Scientist: The only cysteine in our target, an N-acetyltransferase from Actinomycetes, sits in a loop at the binding site, beside strands rich in hydrophobic side chains.

The target sequence is: MKSDAKVTDAPGARRYEAHVEGRLAGFATYIRTPEMVAFLHTEVDPEFEGRGVGSSLARHALDEARERGQSVLAACPFIAGWIAHHPEYEDLEYRPRSAVSD

The starting design, a 63-residue minibinder, is: SSPEEARSILEQLYELKEEIADMVEDYVKNGGKGFTKADKIRLTRLIDVYPAFSKALIKALKQ

Predicted complex (target, then binder):
Amino acid sequence: MKSDAKVTDAPGARRYEAHVEGRLAGFATYIRTPEMVAFLHTEVDPEFEGRGVGSSLARHALDEARERGQSVLAACPFIAGWIAHHPEYEDLEYRPRSAVSD
Amino acid sequence: SSPEEARSILEQLYELKEEIADMVEDYVKNGGKGFTKADKIRLTRLIDVYPAFSKALIKALKQ
């Protein structure tokens, strides 16, 4: 069965939400500055497991971080694992620069 | 604005602190049991968020 998860940003709650057939199937909470976004916690409702909800959340959130020019720190295990298996998003990971004298 | 930005950063730091507190309180409730390797990794990553947000707060306060 093809998952038709619709992912939207809910900035008042600081989370991305995934809805399937009008029902909240999962979410990923975040905090952000102009320079970076940190994903704190991800949940997928067990009723919707195996339907691509978590993948839809990760893809949408990471694509938006790229559009905003933000680095990503994934504290939640799901998005951290997503990045590990999708190298096209590795360039977004928050990396402190080498120490420089300036 | 800079004051609104600083307040937003403080609210977000409070949220981060609450995530950490929830993990620690669960550990304490379980009598020090059930803190997995995955829990340690997540806690470390949550703590690693602080430098970026601390830097952002200082920057907002200088404006």

Colleague: Two helices of the binder lie against that surface. Every structure and every verdict on binding here comes from computation, not from experiment.

Scientist: The first step is E15S, in helix 1. The binder's Glu15 forms a salt bridge with the target's Arg14. What does serine do?

Colleague: The modelled interface holds about level, so the starting design remains the current lead. Ser15 only grazes the target's Arg14 and Ile31. The salt bridge seems to add little, as is common when water competes for both charges.

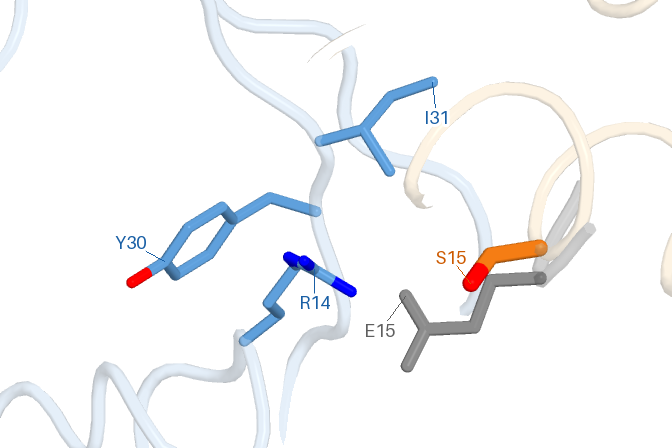
E15S near target Arg14, Tyr30 and Ile31, with the old side chain in gray, the new one in orange and target residues in blue. Dashes in these pictures mark polar contacts in a single prediction; the discussion ignores those that don't recur across predictions.

Scientist: What about E19I with F53L? The binder's Glu19 rests against target Leu40, while Phe53, in helix 2, covers target Ile31, Arg32, Thr33 and Met36.

Colleague: By the model, binding is about as likely as before, and neither substitution is kept. Ile19 hardly reaches Leu40, and Leu53 retains only Ile31. A smaller hydrophobic residue may suffice at position 53, though the pairing could hide opposing effects.

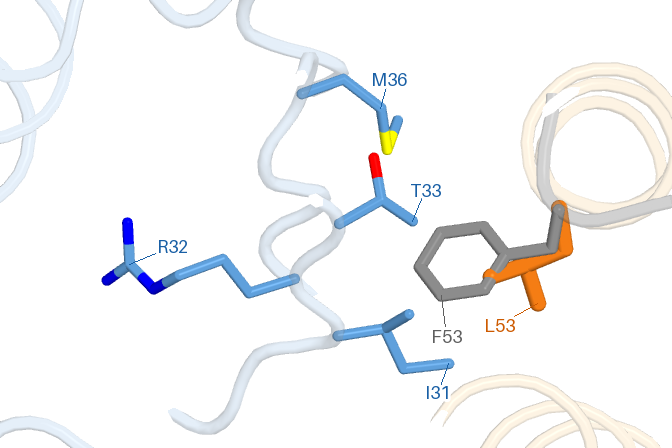
F53L beside target Ile31, Arg32, Thr33 and Met36.

Scientist: E5D shortens the binder's Glu5, which lies early in helix 1 and has no lasting contact with the target.

Colleague: Predicted stability is essentially unchanged, so Glu5 stays. Aspartate finds no steady partner either, and preserving the charge probably leaves little for the target to sense.

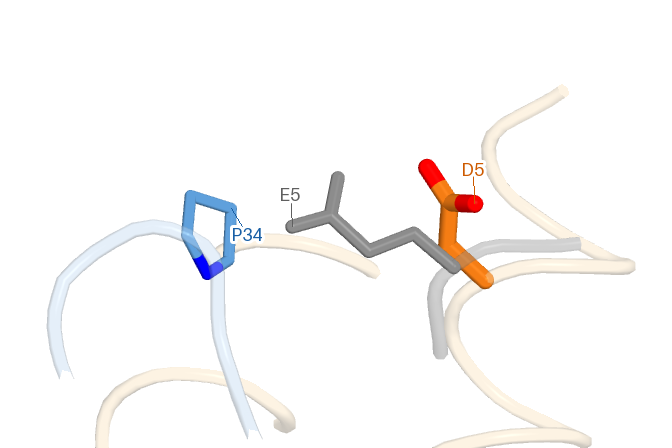
E5D near target Pro34.

Scientist: Next come R45W and A52L, both in helix 2. Arg45 leans on target Ala75, and Ala52 on target Met36 and Tyr94.

Colleague: The modelled interface deteriorates, and the pair is dropped. Both new residues keep those partners and add target Leu73, while binder Glu5 reaches target Pro34. However, binder Leu46 loses Ala75, and binder Val49 loses target Ala38 and Leu73. The added bulk may prop the middle of the helix away from the surface.

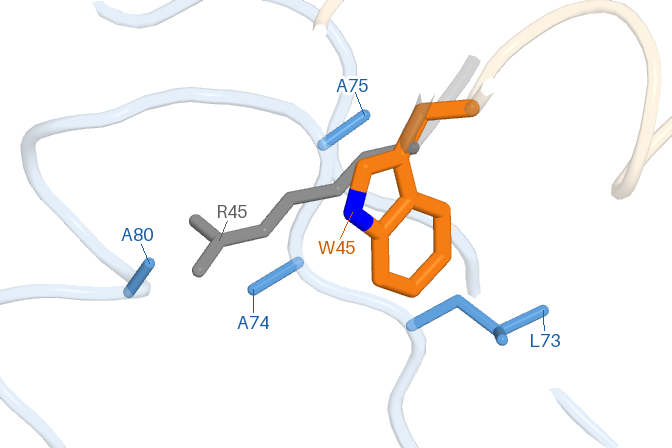
R45W with target Leu73, Ala74, Ala75 and Ala80.

Scientist: And R42K with A52T? Arg42, also in helix 2, hydrogen-bonds to the backbone of target Leu40 and lies against target Ala75 and Pro77. Binder Ala52 touches target Met36 and Tyr94.

Colleague: The prediction scarcely moves, and the current lead stands. Lys42 keeps the backbone bond and trades the loop contacts for a hydrogen bond to target His41. Thr52 touches only Met36, which binder Phe53 loses, while binder Glu15 and Glu19 settle against target Arg14 and His41, respectively. Gains and losses may cancel.

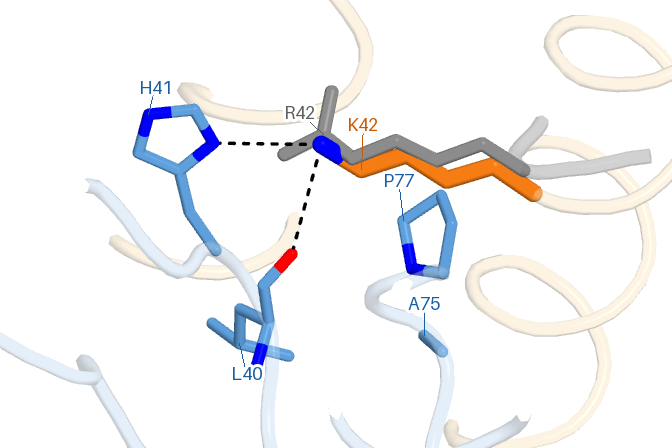
R42K among target Leu40, His41, Ala75 and Pro77.

Scientist: R42W with F53N replaces that same arginine, along with the phenylalanine covering target Ile31 to Thr33 and Met36. What follows?

Colleague: This design is far less likely to bind, by the model, and is set aside. It has no reliable placement, so there are no new contacts to read. Tryptophan might crowd the site, or asparagine might leave a hydrophobic patch poorly covered, but the two cannot be separated.

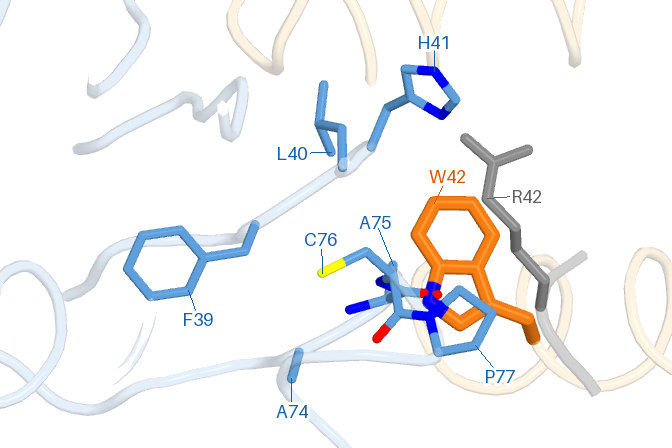
R42W laid onto the earlier design's pose, with target Phe39 to His41 and Ala74 to Pro77.

Scientist: What about R42L alone, in place of the arginine that links the target's Leu40 backbone to its Ala75 and Pro77?

Colleague: It is predicted to destabilize the complex and is not kept. Leu42 merely brushes target Ala75 and Cys76, although binder Glu5 and Ile9 pick up target Pro34 and Thr33. A leucine side chain cannot donate a hydrogen bond, and it is probably too short to span strand and loop.

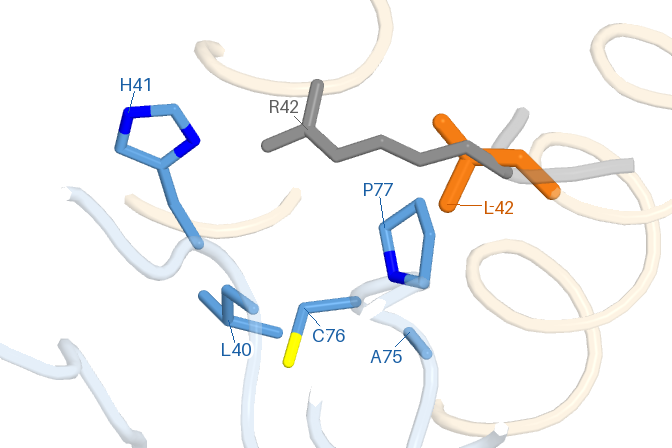
R42L with target Leu40, His41, Ala75, Cys76 and Pro77.

Scientist: The next step pairs E19V with R45F. The binder's Glu19 contacts target Leu40, and its Arg45 contacts target Ala75.

Colleague: The model makes binding less likely, so both are discarded. Val19 only skims Leu40, while Phe45 still meets Ala75. The cost could come from valine's shorter reach or from losing arginine's charge and flexibility. The contacts don't settle which.

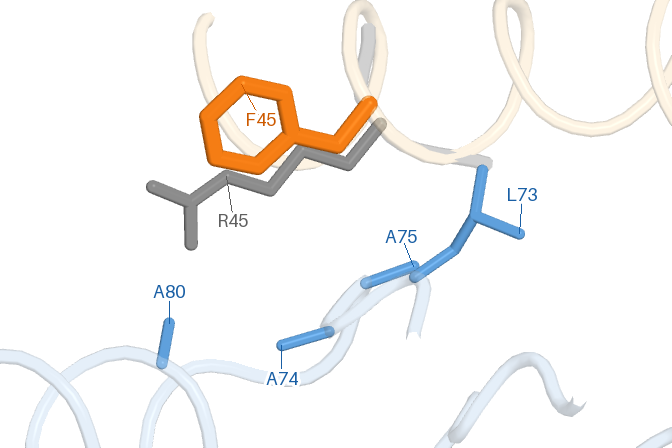
R45F beside target Leu73, Ala74, Ala75 and Ala80.

Scientist: Then R42Y. How does tyrosine compare with arginine at the target's Leu40 backbone, Ala75 and Pro77?

Colleague: The modelled interface improves, and this becomes the current lead. Tyr42 preserves the backbone hydrogen bond and the loop contacts, and adds target Cys76. Elsewhere, binder Glu5, Ile9 and Leu16 gain target Pro34, Thr33 and Leu40, respectively. Tyrosine plausibly does two jobs, offering a flat ring to the loop and a hydroxyl to the strand. Leucine has neither feature.

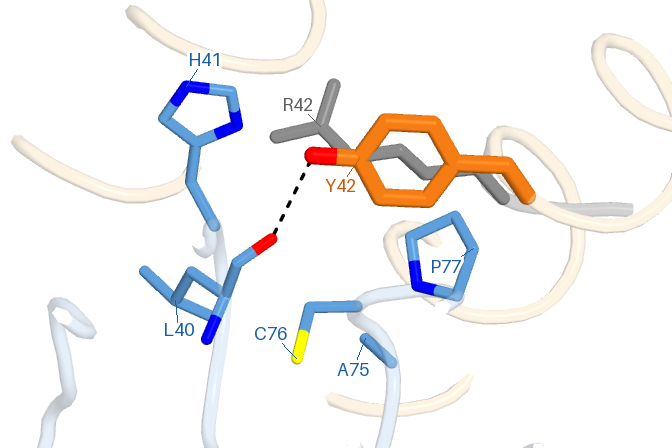
R42Y among target Leu40, His41, Ala75, Cys76 and Pro77.

Scientist: On that background come E15Y and V49H. Binder Glu15 lies along target Arg14 and pairs with its charge, while Val49, in helix 2, sits on target Ala38 and Leu73.

Colleague: Together they are predicted to destabilize the complex severely, and they are dropped. No dependable binding arrangement emerges. A larger, polar histidine may fit badly in valine's hydrophobic spot, though the tyrosine could share the blame.

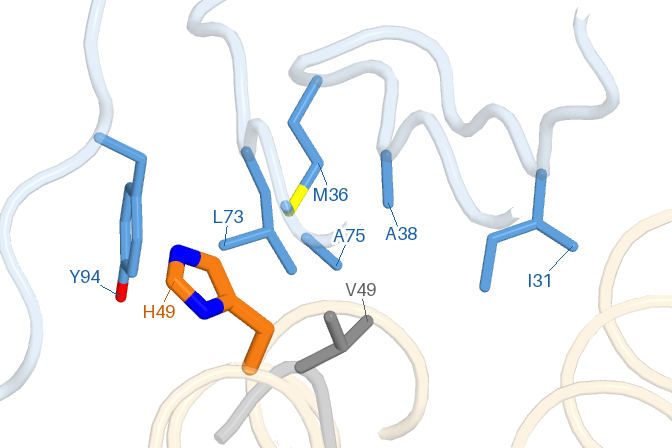
V49H with target Ile31, Met36, Ala38, Leu73, Ala75 and Tyr94.

Scientist: How about E15W with L46I? Glu15 has its bridge to target Arg14, and Leu46, in helix 2, now touches target Leu40 and Ala75.

Colleague: Binding becomes less likely, by the model, and the current lead is retained. Trp15 lies on target Ile31 and Leu40, while Ile46 makes only a glancing contact with Ala75. Binder Ile9, Leu16 and Tyr42 lose target Thr33, Leu40 and Cys76, respectively. Either the large ring or isoleucine's branch near the backbone may disturb how the helices sit.

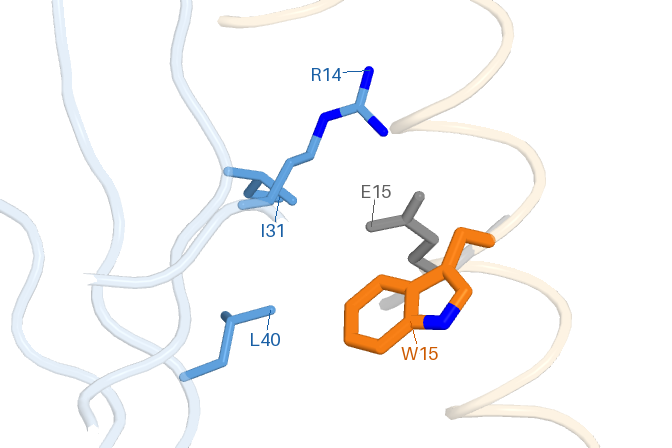
E15W near target Arg14, Ile31 and Leu40.

Scientist: E15D keeps the charge that pairs with target Arg14, on a shorter side chain.

Colleague: It makes no appreciable difference to the modelled interface, so glutamate stays. Asp15 forms the salt bridge without lying along the arginine. As with serine, this suggests that the position tolerates a smaller residue.

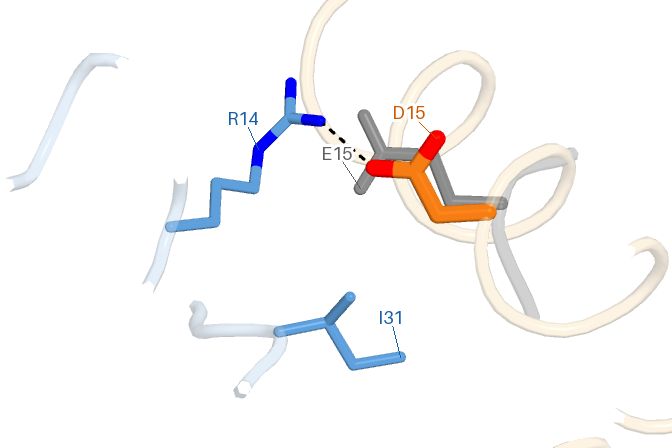
E15D beside target Arg14 and Ile31.

Scientist: K55D reverses a charge in helix 2, where Lys55 only just reaches target Tyr94. What happens?

Colleague: The modelled interface deteriorates sharply, and the substitution is rejected. Asp55 does form a salt bridge with target Arg97. Binder Asp48 also meets target Pro96 and hydrogen-bonds to Ser98, and binder Val49 gains target Ile31. But binder Leu16, Tyr42 and Ala52 lose target Leu40, Cys76 and Leu73. Engaging the target's tail may draw the binder off its main site, or extra negative charge may suit this acidic target poorly. A new salt bridge is no guarantee of a better prediction.

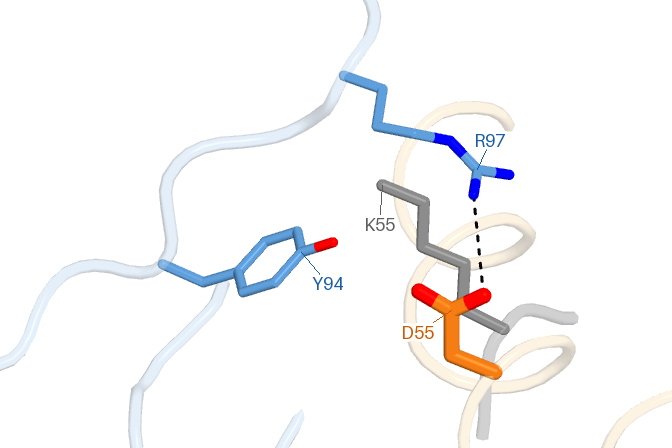
K55D with target Tyr94 and Arg97.

Scientist: Next are D26K and D48A. Asp26, in helix 1, has no regular target partner, and Asp48, in helix 2, grazes target Leu73.

Colleague: The pair is predicted to stabilize the complex and joins Tyr42 in the current lead. Lys26 has no steady contact, Ala48 still only grazes Leu73, and binder Glu19 regains target Leu40. Those contacts explain little. Removing two acids and adding a lysine may ease repulsion from a target that is negative overall, but neither substitution can take the credit alone.

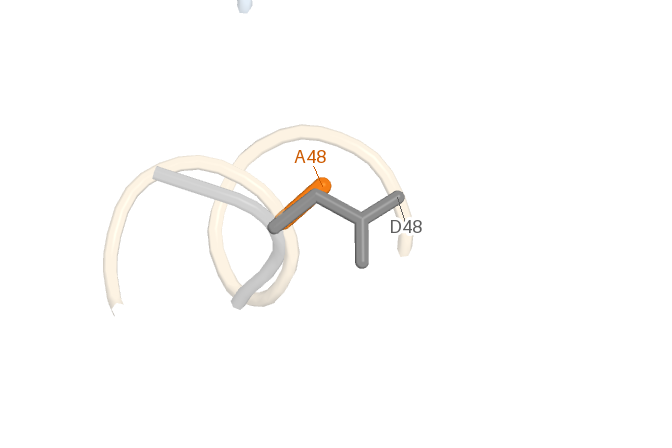
D48A, with no target residue close enough to be drawn.

Scientist: And M23L? Met23, in helix 1, makes no persistent contact with the target.

Colleague: The design is no more or less likely to bind, by the model, and methionine remains. Binder Glu19 picks up target His41, but Leu23 itself stays out of the interface, which is probably why the exchange matters so little.

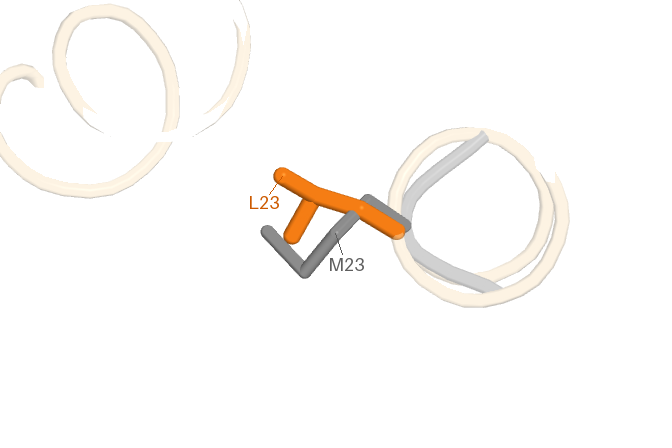
M23L, with no target residue near enough to show.

Scientist: Now E19I comes by itself, replacing the glutamate that rests on target Leu40.

Colleague: Predicted stability stays about where it is, and the substitution is not adopted. Ile19 rests on Leu40 too. That contact seems to rely on side-chain carbons, which either residue can supply.

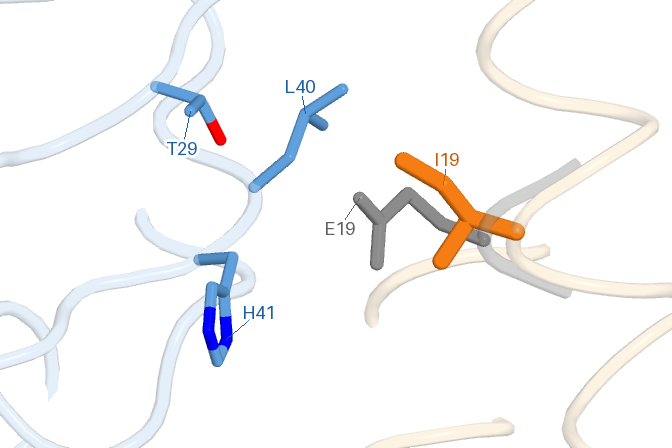
E19I near target Thr29, Leu40 and His41.

Scientist: E15D returns, this time with Lys26 and Ala48 in the binder. Glu15 still lies against target Arg14 in a salt bridge.

Colleague: Again the modelled interface is about the same, and the current lead stands. Asp15 keeps the bridge, presumably because the flexible arginine can accommodate either length.

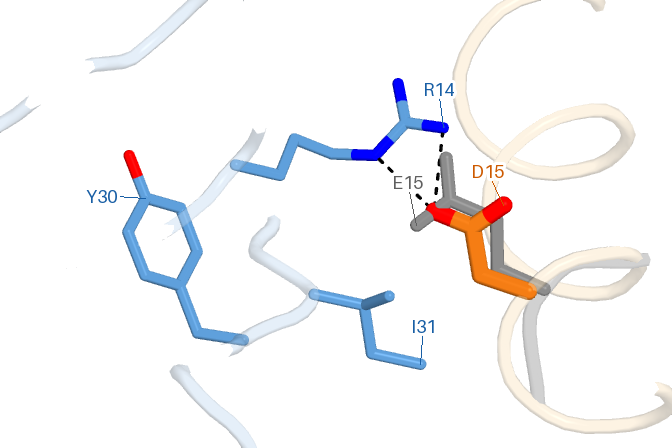
E15D with target Arg14, Tyr30 and Ile31.

Scientist: What of E5W with R45L? Binder Glu5 now sits near the like-charged target Glu35, and binder Arg45 leans on target Ala75.

Colleague: The model finds binding far less likely, and neither is kept. The binder cannot be placed with confidence, so contacts offer no explanation. Every step that replaces Arg45 with a hydrophobic residue fares worse, which suggests that the arginine matters, but each also carries a second substitution.

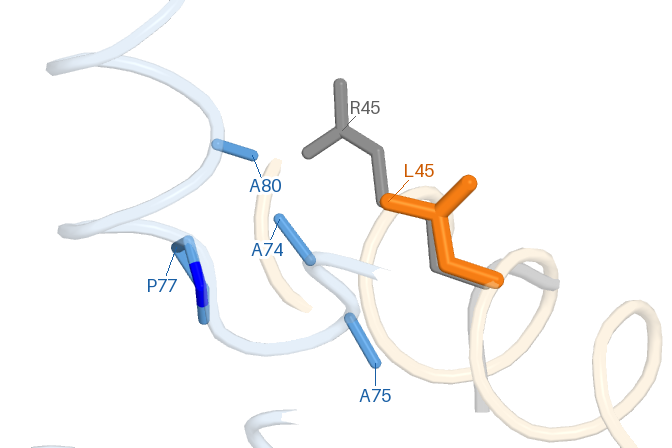
R45L laid onto the earlier design's pose, with target Ala74, Ala75, Pro77 and Ala80.

Scientist: Which design is best overall?

Colleague: The one carrying D26K, R42Y and D48A. By the model it is far more likely to bind than the starting design, and its interface is predicted with confidence.

Its sequence is: SSPEEARSILEQLYELKEEIADMVEKYVKNGGKGFTKADKIYLTRLIAVYPAFSKALIKALKQ

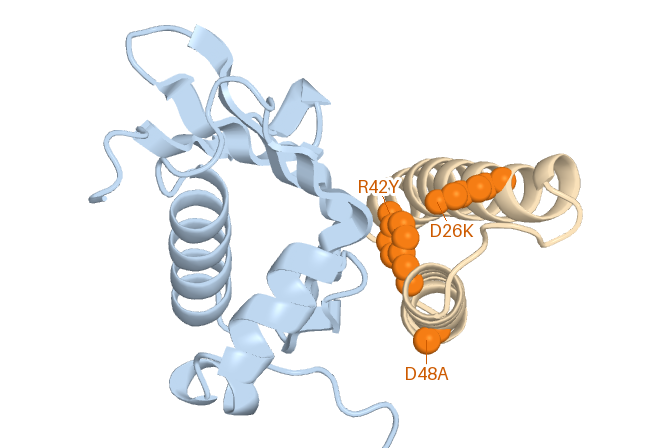
The whole final complex, with the target in pale blue, the binder in pale orange and the side chains changed by D26K, R42Y and D48A as orange spheres.

Scientist: So what does this target want from a binder?

Colleague: The predictions favor a residue at binder position 42 that both hydrogen-bonds to the target's Leu40 backbone and covers the loop from Ala75 to Pro77, as tyrosine does. Along the rest of helix 2, they favor a close hydrophobic fit: Leu46 on target Leu40 and Ala75, compact Val49 on target Ala38 and Leu73, and small Ala52 against target Met36, Leu73 and Tyr94. Binder Phe53 covers the patch around target Ile31, though leucine appears tolerable there.

In helix 1, Ile9 and Leu16 add hydrophobic contact and Gln12 bonds to the backbone of target Arg32, although no step tests them. Binder position 15 accepts serine or aspartate, and position 19 accepts isoleucine. Around the edges, the predictions seem to favor less negative charge, with Lys26 and Ala48 introduced and Arg45 and Lys55 retained.

They disfavor leucine at binder position 42 and, strongly, aspartate at 55. With less certainty, because the substitutions come in pairs, they also disfavor aromatic residues at 15, hydrophobic replacements at 45, and polar residues at 49 or 53.